User: The target is single-stranded DNA-binding protein: MAMKTGSSVSGFIATDPQLTYVQQGVARFYARMGIEHYRREDDGTFTQLEPSFHNLVVYRKTAEHAAEAFEKGDRFVADGYVREYTYDRDGHQHGGEEFVARKIGHDAARSTYTVDRTPQSEGLTQEQVTAQRAQAFEAPERPAQQPETVAMGQ

The starting minibinder is: GEYFPFAEGEIVILKAKSKDGDTYTFREPGENLTYEDLADVVLALPSADFPFTATSERNDPELAEEVSNALNEIAELLKNGKLADLDDDQ

A model of the two together, with the target as the first chain:
Amino acid sequence: MAMKTGSSVSGFIATDPQLTYVQQGVARFYARMGIEHYRREDDGTFTQLEPSFHNLVVYRKTAEHAAEAFEKGDRFVADGYVREYTYDRDGHQHGGEEFVARKIGHDAARSTYTVDRTPQSEGLTQEQVTAQRAQAFEAPERPAQQPETVAMGQ
Amino acid sequence: GEYFPFAEGEIVILKAKSKDGDTYTFREPGENLTYEDLADVVLALPSADFPFTATSERNDPELAEEVSNALNEIAELLKNGKLADLDDDQ
């Protein structure tokens, strides 16, 4: 069996993620993501350009896990693909594009985190997730998220 | 998952039309396209109350039919509340 490879994107979560339930109660994670860009200068240094912003979506079970694992400002790497879509309504064509992630993880080069390696890996039900969030009502105010300034030499 | 054997660089065009005339078109890379990726197409639609019809313009007709059959199969799983079985690995 040959090694299979895919396409990836890396960046940061640019908006508070939204977890919703679509057709038949299937989970959907949505956020805007930011991608940083750089220009190499003649002297070998790099100038950071404005980030570009894109739609990031995740479906089904991975969406529930992503909603628990990621918040605005987090750095990530995702495996997936770009989806372009259009729809016609009332004689007008609308469109957009999004990155549909099959897998998403924290960017270990950009974040410190711990991994829970416990064998009890059954996910929480939606009711359990909702109850946990209700108990966390009045959660501490999060620090303002800042775009990261990155030198290419890291 | 199993991959649909599209050529590298090929773009797959998937269309759905509601009974009310709304038309949705998705352009996706064919490379490494899986059954689960098609499930995410079905889930991107706003409603499960219209029939799915999918086409692909840039592949051979047999492969386009396989994709269309997969979309219809996924839509049926969704209608029966069985889409989660897709994640359970055969």

Where do they meet?

Expert: The binder's second strand pairs with the target strand spanning Glu84 to Asp88. Its first helix lies against target Val22, Val26, Tyr59, Arg60, Tyr81 and Arg102, and the following loop meets target Gln23. All structures and outcomes here are computed, with no experiment behind them.

User: In the first round, is Phe26Tyr/Glu36Tyr/Leu45Met/Lys79Tyr predicted to bind more tightly than the start?

Expert: No, far more weakly, so the start remains the working design. Tyr26 and Met45 keep their predecessors' contacts, but Tyr36 only grazes target Arg60. Binder Asp40 and Ala48 lose backbone hydrogen bonds to target Arg83 and Gln23, though Leu43 gains one to the latter. No single culprit emerges.

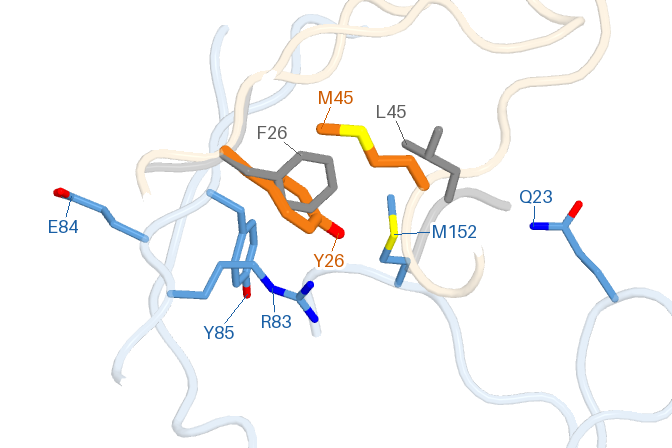
Phe26Tyr and Leu45Met near target Gln23, Arg83 and Tyr85, with old side chains gray, new ones orange and target residues blue. Throughout, dashed lines are the polar contacts of just the one model drawn; the description keeps to bonds found in a majority of the models.

User: How does Thr25Tyr/Val41Phe/Leu45Pro/Asp87Ser change predicted affinity?

Expert: It drops sharply, and the variant is discarded. No reliable complex emerges to explain why. Binder Thr25 pairs with target Thr86 and Leu45's backbone bonds to target Gln23, so added bulk or a rigid proline might disturb either anchor.

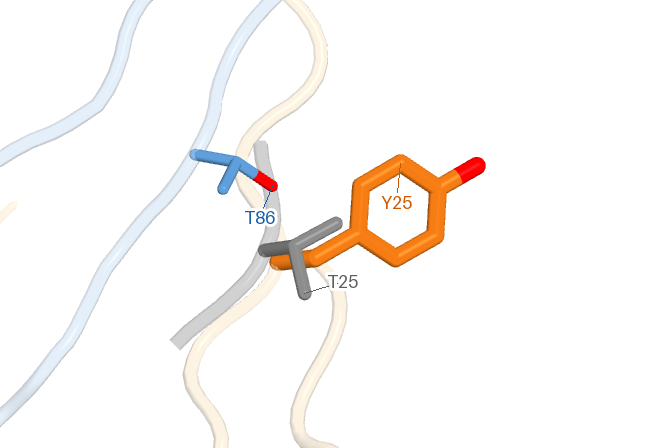
Thr25Tyr beside target Thr86.

User: True or false: Thr23Ser/Glu36Arg/Asp87Ser would cost some predicted binding.

Expert: True, so it is dropped. Ser23 preserves the strand pairing, but Ser87 gives up a salt bridge to target Arg60. Arg36 reaches target Arg102 while bringing positive charge close to Arg60, which plausibly repels it.

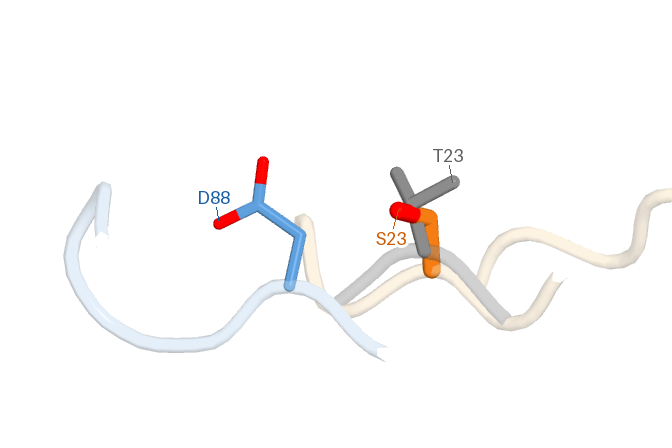
Thr23Ser beside target Asp88.

User: Should Thr23Ser/Val41Thr/Leu78Phe/Leu83Phe bind more tightly?

Expert: Yes, it is predicted to, and becomes the working design. Thr41's hydroxyl bonds to target Arg83, which valine only brushed. Phe83 rests against target Gln24 and Val26, Phe78 trades packing for a backbone bond to Gln24, and Ser23 adds a bond to target Asp88. Together these seem to outweigh binder Glu28's lost bond to target Tyr81.

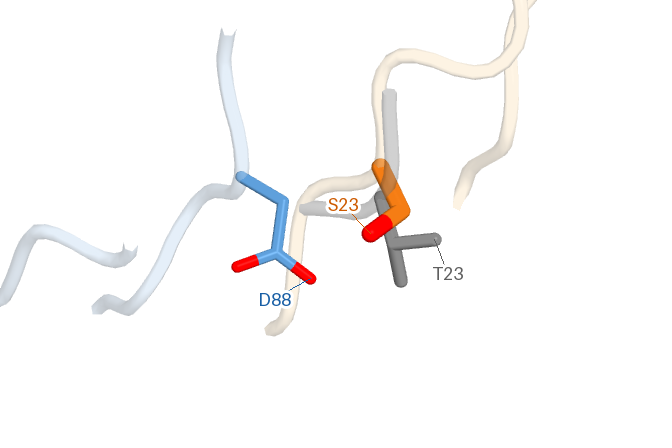
Thr23Ser beside target Asp88, with the old binder laid onto the new pose.

User: What does Tyr24His/Pro29Lys/Phe78Tyr/Phe83Val do to affinity?

Expert: Predicted affinity falls steeply, and none is kept. Lys29 abandons proline's packing against target Tyr81, and binder Leu43 loses touch with target Arg60. His24, Tyr78 and Val83 keep their partners, though the smaller His24 and Val83 may cover them less well.

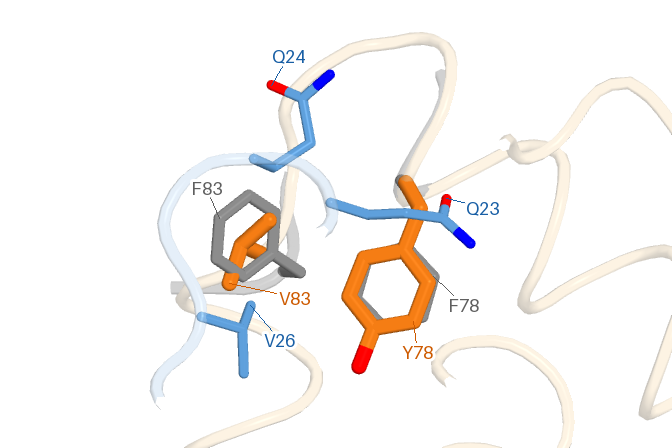
Phe83Val and Phe78Tyr near target Gln23, Gln24 and Val26.

User: True or false: Phe26Val/Pro29Lys/Leu45Tyr/Pro46Val would weaken binding.

Expert: True, heavily so in the prediction, and it is set aside. Val26 still touches target Arg83 but no longer Tyr85. Lys29 again leaves target Tyr81, this time for Val82, and binder positions 42, 45 and 47 lose backbone bonds to target Gln23. Both aromatic packing and the loop's grip appear to suffer.

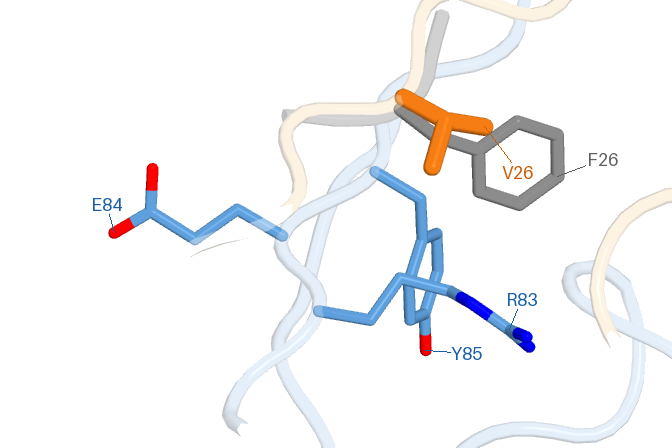
Phe26Val near target Arg83, Glu84 and Tyr85.

User: Is Ser23Ile/Leu43Val/Ala48Leu/Asp87Thr any tighter?

Expert: No, predicted binding is essentially unchanged, so the working design stands. Ile23 keeps the backbone pairing without serine's extra bond, and Val43 still nestles against target Val22, Val26 and Tyr59. Leu48's new packing on target Gln23 and Gln24 may offset lost hydrogen bonds there and Thr87's departure from target Lys61.

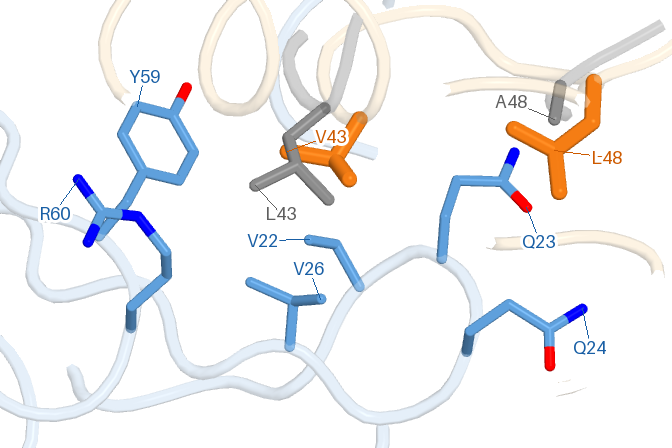
Leu43Val and Ala48Leu near target Val22, Gln23, Gln24, Val26 and Tyr59.

User: How does affinity respond to Arg27Met/Glu36Arg/Asp37Lys/Leu43Gln?

Expert: It is predicted to plunge, and the variant is rejected. The binder cannot be placed with confidence, so reasons are inferred: the mutations remove salt bridge partners for target Glu84 and Arg102, add positive charge near target arginines, and put a polar group on a greasy patch.

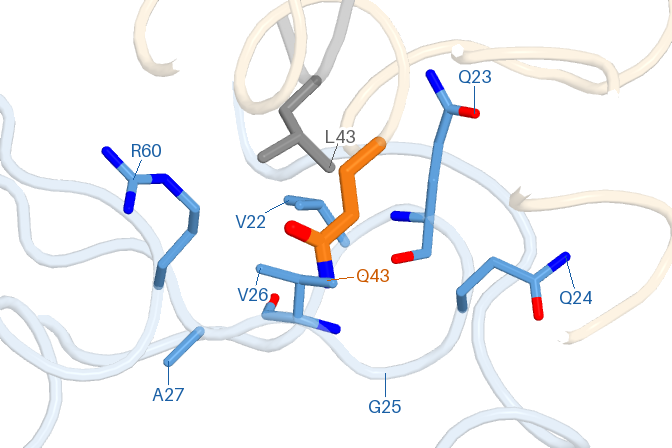
Leu43Gln near target Val22, Val26 and Arg60, with the variant laid onto the earlier pose.

User: True or false: Glu36Tyr/Pro51Val would sacrifice binding.

Expert: False; it gains predicted binding and becomes the working design. Tyr36 lies against target Arg60 as glutamate did, and position 51 makes no lasting contact before or after. The pose shifts and binder Ser23 loses its extra bond, so the contacts leave the gain unexplained.

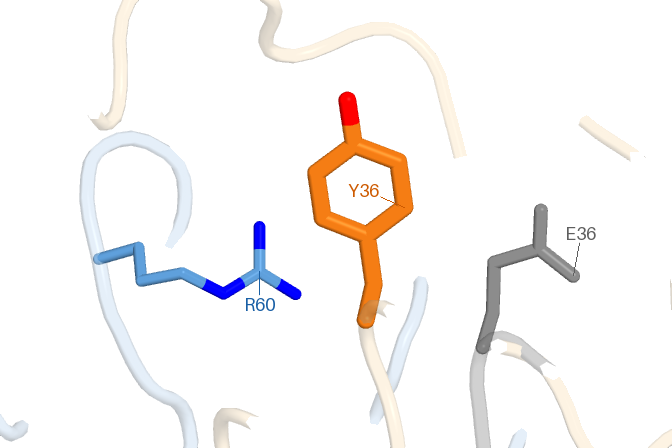
Glu36Tyr beside target Arg60.

User: Does Glu28Tyr/Ala48Ser tighten binding?

Expert: No, predicted binding is weaker, and both are dropped. Tyr28 touches target Tyr81 and Arg83 just as glutamate did, and Ser48 even adds a hydrogen bond to target Gln23. These contacts do not account for the loss.

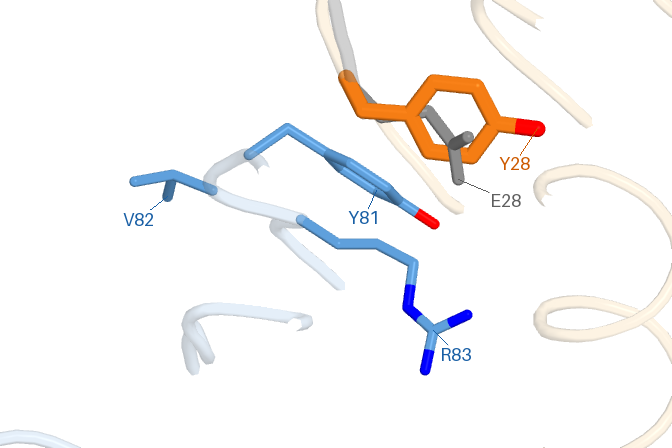
Glu28Tyr near target Tyr81, Val82 and Arg83.

User: What is the effect of Arg27Leu/Asp37Glu/Gln90Tyr?

Expert: Predicted affinity is far lower, so nothing carries forward. Leu27 keeps the backbone pairing with target Glu84 but cannot form the salt bridge, a plausible cause. Glu37 retains its bridge to target Arg102, and Tyr90 merely skims target Lys103. The pose also moves, and binder Phe78 loses its bond to target Gln24.

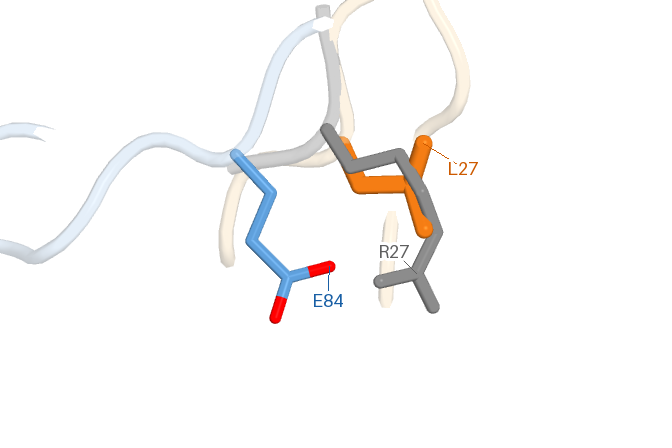
Arg27Leu beside target Glu84.

User: True or false: Phe26Pro/Leu43His/Asp88Gln would cost binding.

Expert: True, the predicted loss is large, and it is discarded. With no trustworthy pose, the cause is uncertain. Proline removes the ring lying on target Arg83 and Tyr85 and could distort the strand, while histidine brings polarity to the patch around target Val22 and Val26.

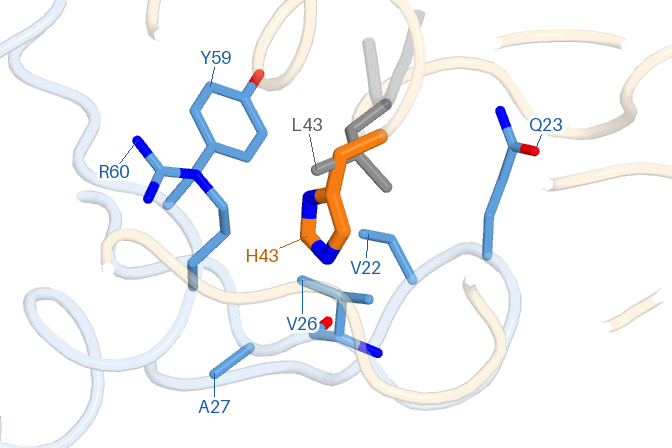
Leu43His near target Val22, Val26 and Tyr59, with the variant laid onto the earlier pose.

User: Would Tyr3Asp/Tyr36Glu bind more tightly?

Expert: No, it is predicted to bind about the same and is not adopted. Asp3 lets go of target Lys4, but binder Glu2 forms a salt bridge to it as the pose shifts. Glu36 still contacts target Arg60, which cautions against crediting tyrosine alone for the earlier gain.

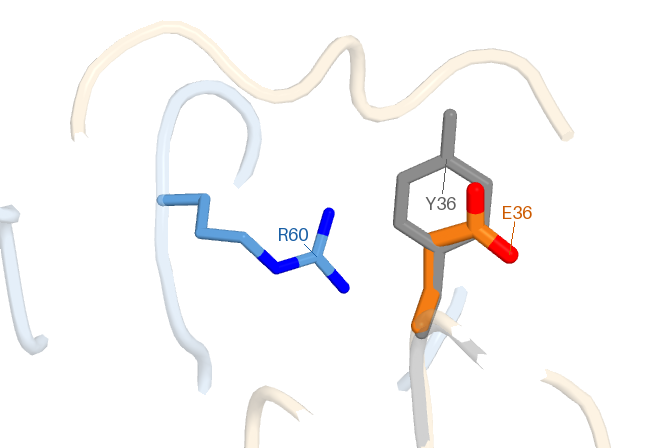
Tyr36Glu beside target Arg60.

User: How does Glu31Asp/Thr41Ser/Asp87Asn affect affinity?

Expert: It probably leaves it unchanged, and the working design stays. Ser41 preserves the bond to target Arg83, suggesting that a hydroxyl suffices. Asp31 loses only a glancing touch on target Arg102, and Asn87 adds a backbone bond to target Lys61 without evident benefit.

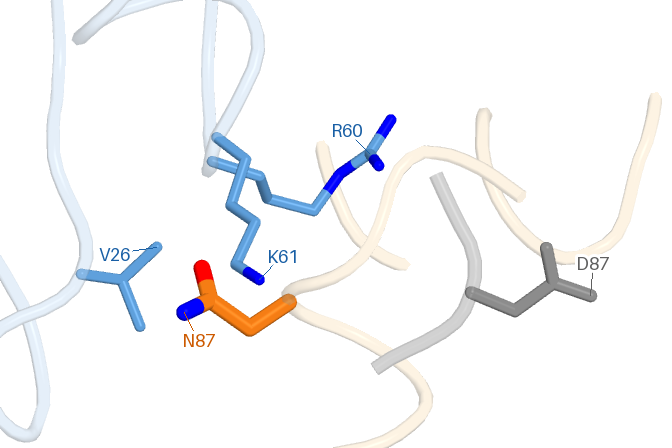
Asp87Asn near target Arg60 and Lys61, with the old binder laid onto the new pose.

User: True or false: Glu28Leu/Leu63Thr/Asp88Gln would lose binding.

Expert: False; predicted binding improves, making this the working design. Leu28 may suit target Tyr81's ring and Arg83's aliphatic stem better than glutamate does. Gln88 forms a backbone bond to target Arg60, which aspartate scarcely reached, while position 63 stays off the interface. Their separate contributions are unknown.

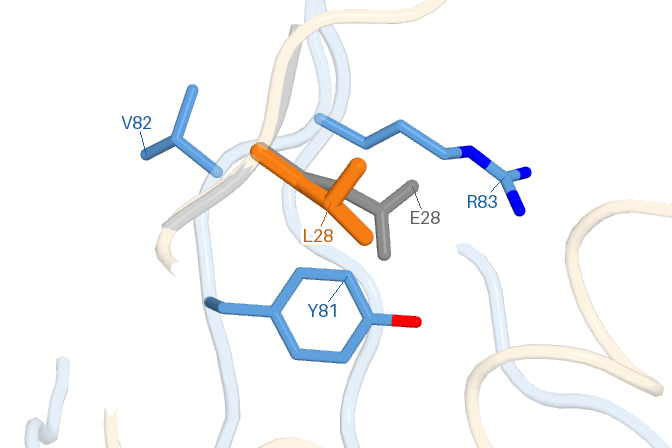
Glu28Leu near target Tyr81, Val82 and Arg83.

User: Does Leu43Ile/Ala44Leu bind more tightly?

Expert: No, the prediction is weaker, so it is dropped. Ile43 loses target Val22, Leu44 presses against target Arg83, and binder Val42, Ser47 and Ala48 lose backbone bonds to target Gln23. Valine at 43 was tolerated earlier, so the added bulk at 44 may matter more than branching.

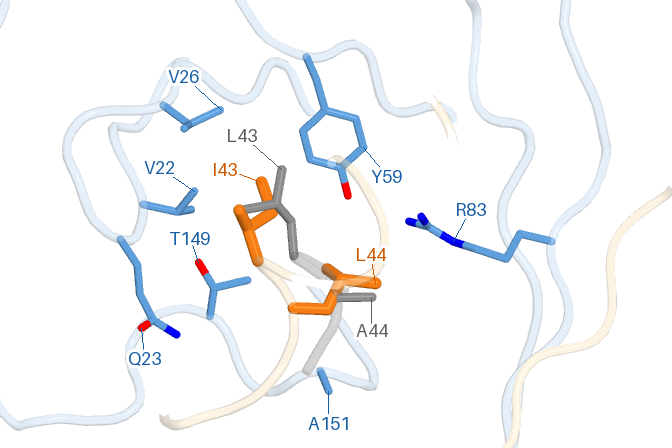
Leu43Ile and Ala44Leu near target Val22, Gln23, Val26, Tyr59 and Arg83.

User: Which design is best overall?

Expert: The one from round fifteen, which has a confidently modelled interface and is predicted to bind far better than the start. It carries Thr23Ser/Glu28Leu/Glu36Tyr/Val41Thr/Pro51Val/Leu63Thr/Leu78Phe/Leu83Phe/Asp88Gln.

Its sequence is: GEYFPFAEGEIVILKAKSKDGDSYTFRLPGENLTYYDLADTVLALPSADFVFTATSERNDPETAEEVSNALNEIAELFKNGKFADLDQDQ

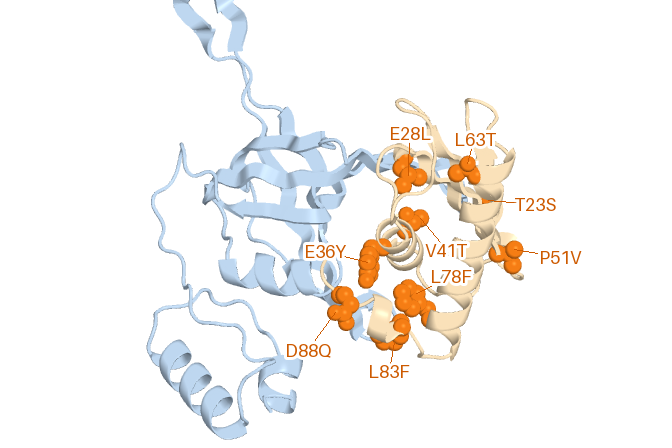
The whole final complex, with the target pale blue, the binder pale orange and side chains that differ from the start as orange spheres.

User: So what does this target want from a binder?

Expert: The predictions favor a strand paired with target Glu84 and Thr86, with binder Phe26 covering target Arg83 and Tyr85, Arg27 bridging to Glu84, and Leu28 and Pro29 against Tyr81.

On the helix, they favor acids at 37 and 40 facing target Arg102 and Arg60, a small hydroxyl at 41 for Arg83, and an aliphatic residue at 43 for Val22, Val26 and Tyr59. The following loop should keep its backbone bonds to target Gln23, with binder Phe83 covering Gln24 and Val26.

They disfavor variants with positive charge at binder 29, 36 or 37, polar residues at 43, added bulk at 44, or loss of Phe26 or Arg27. Every mutation came with others, so each preference is an inference.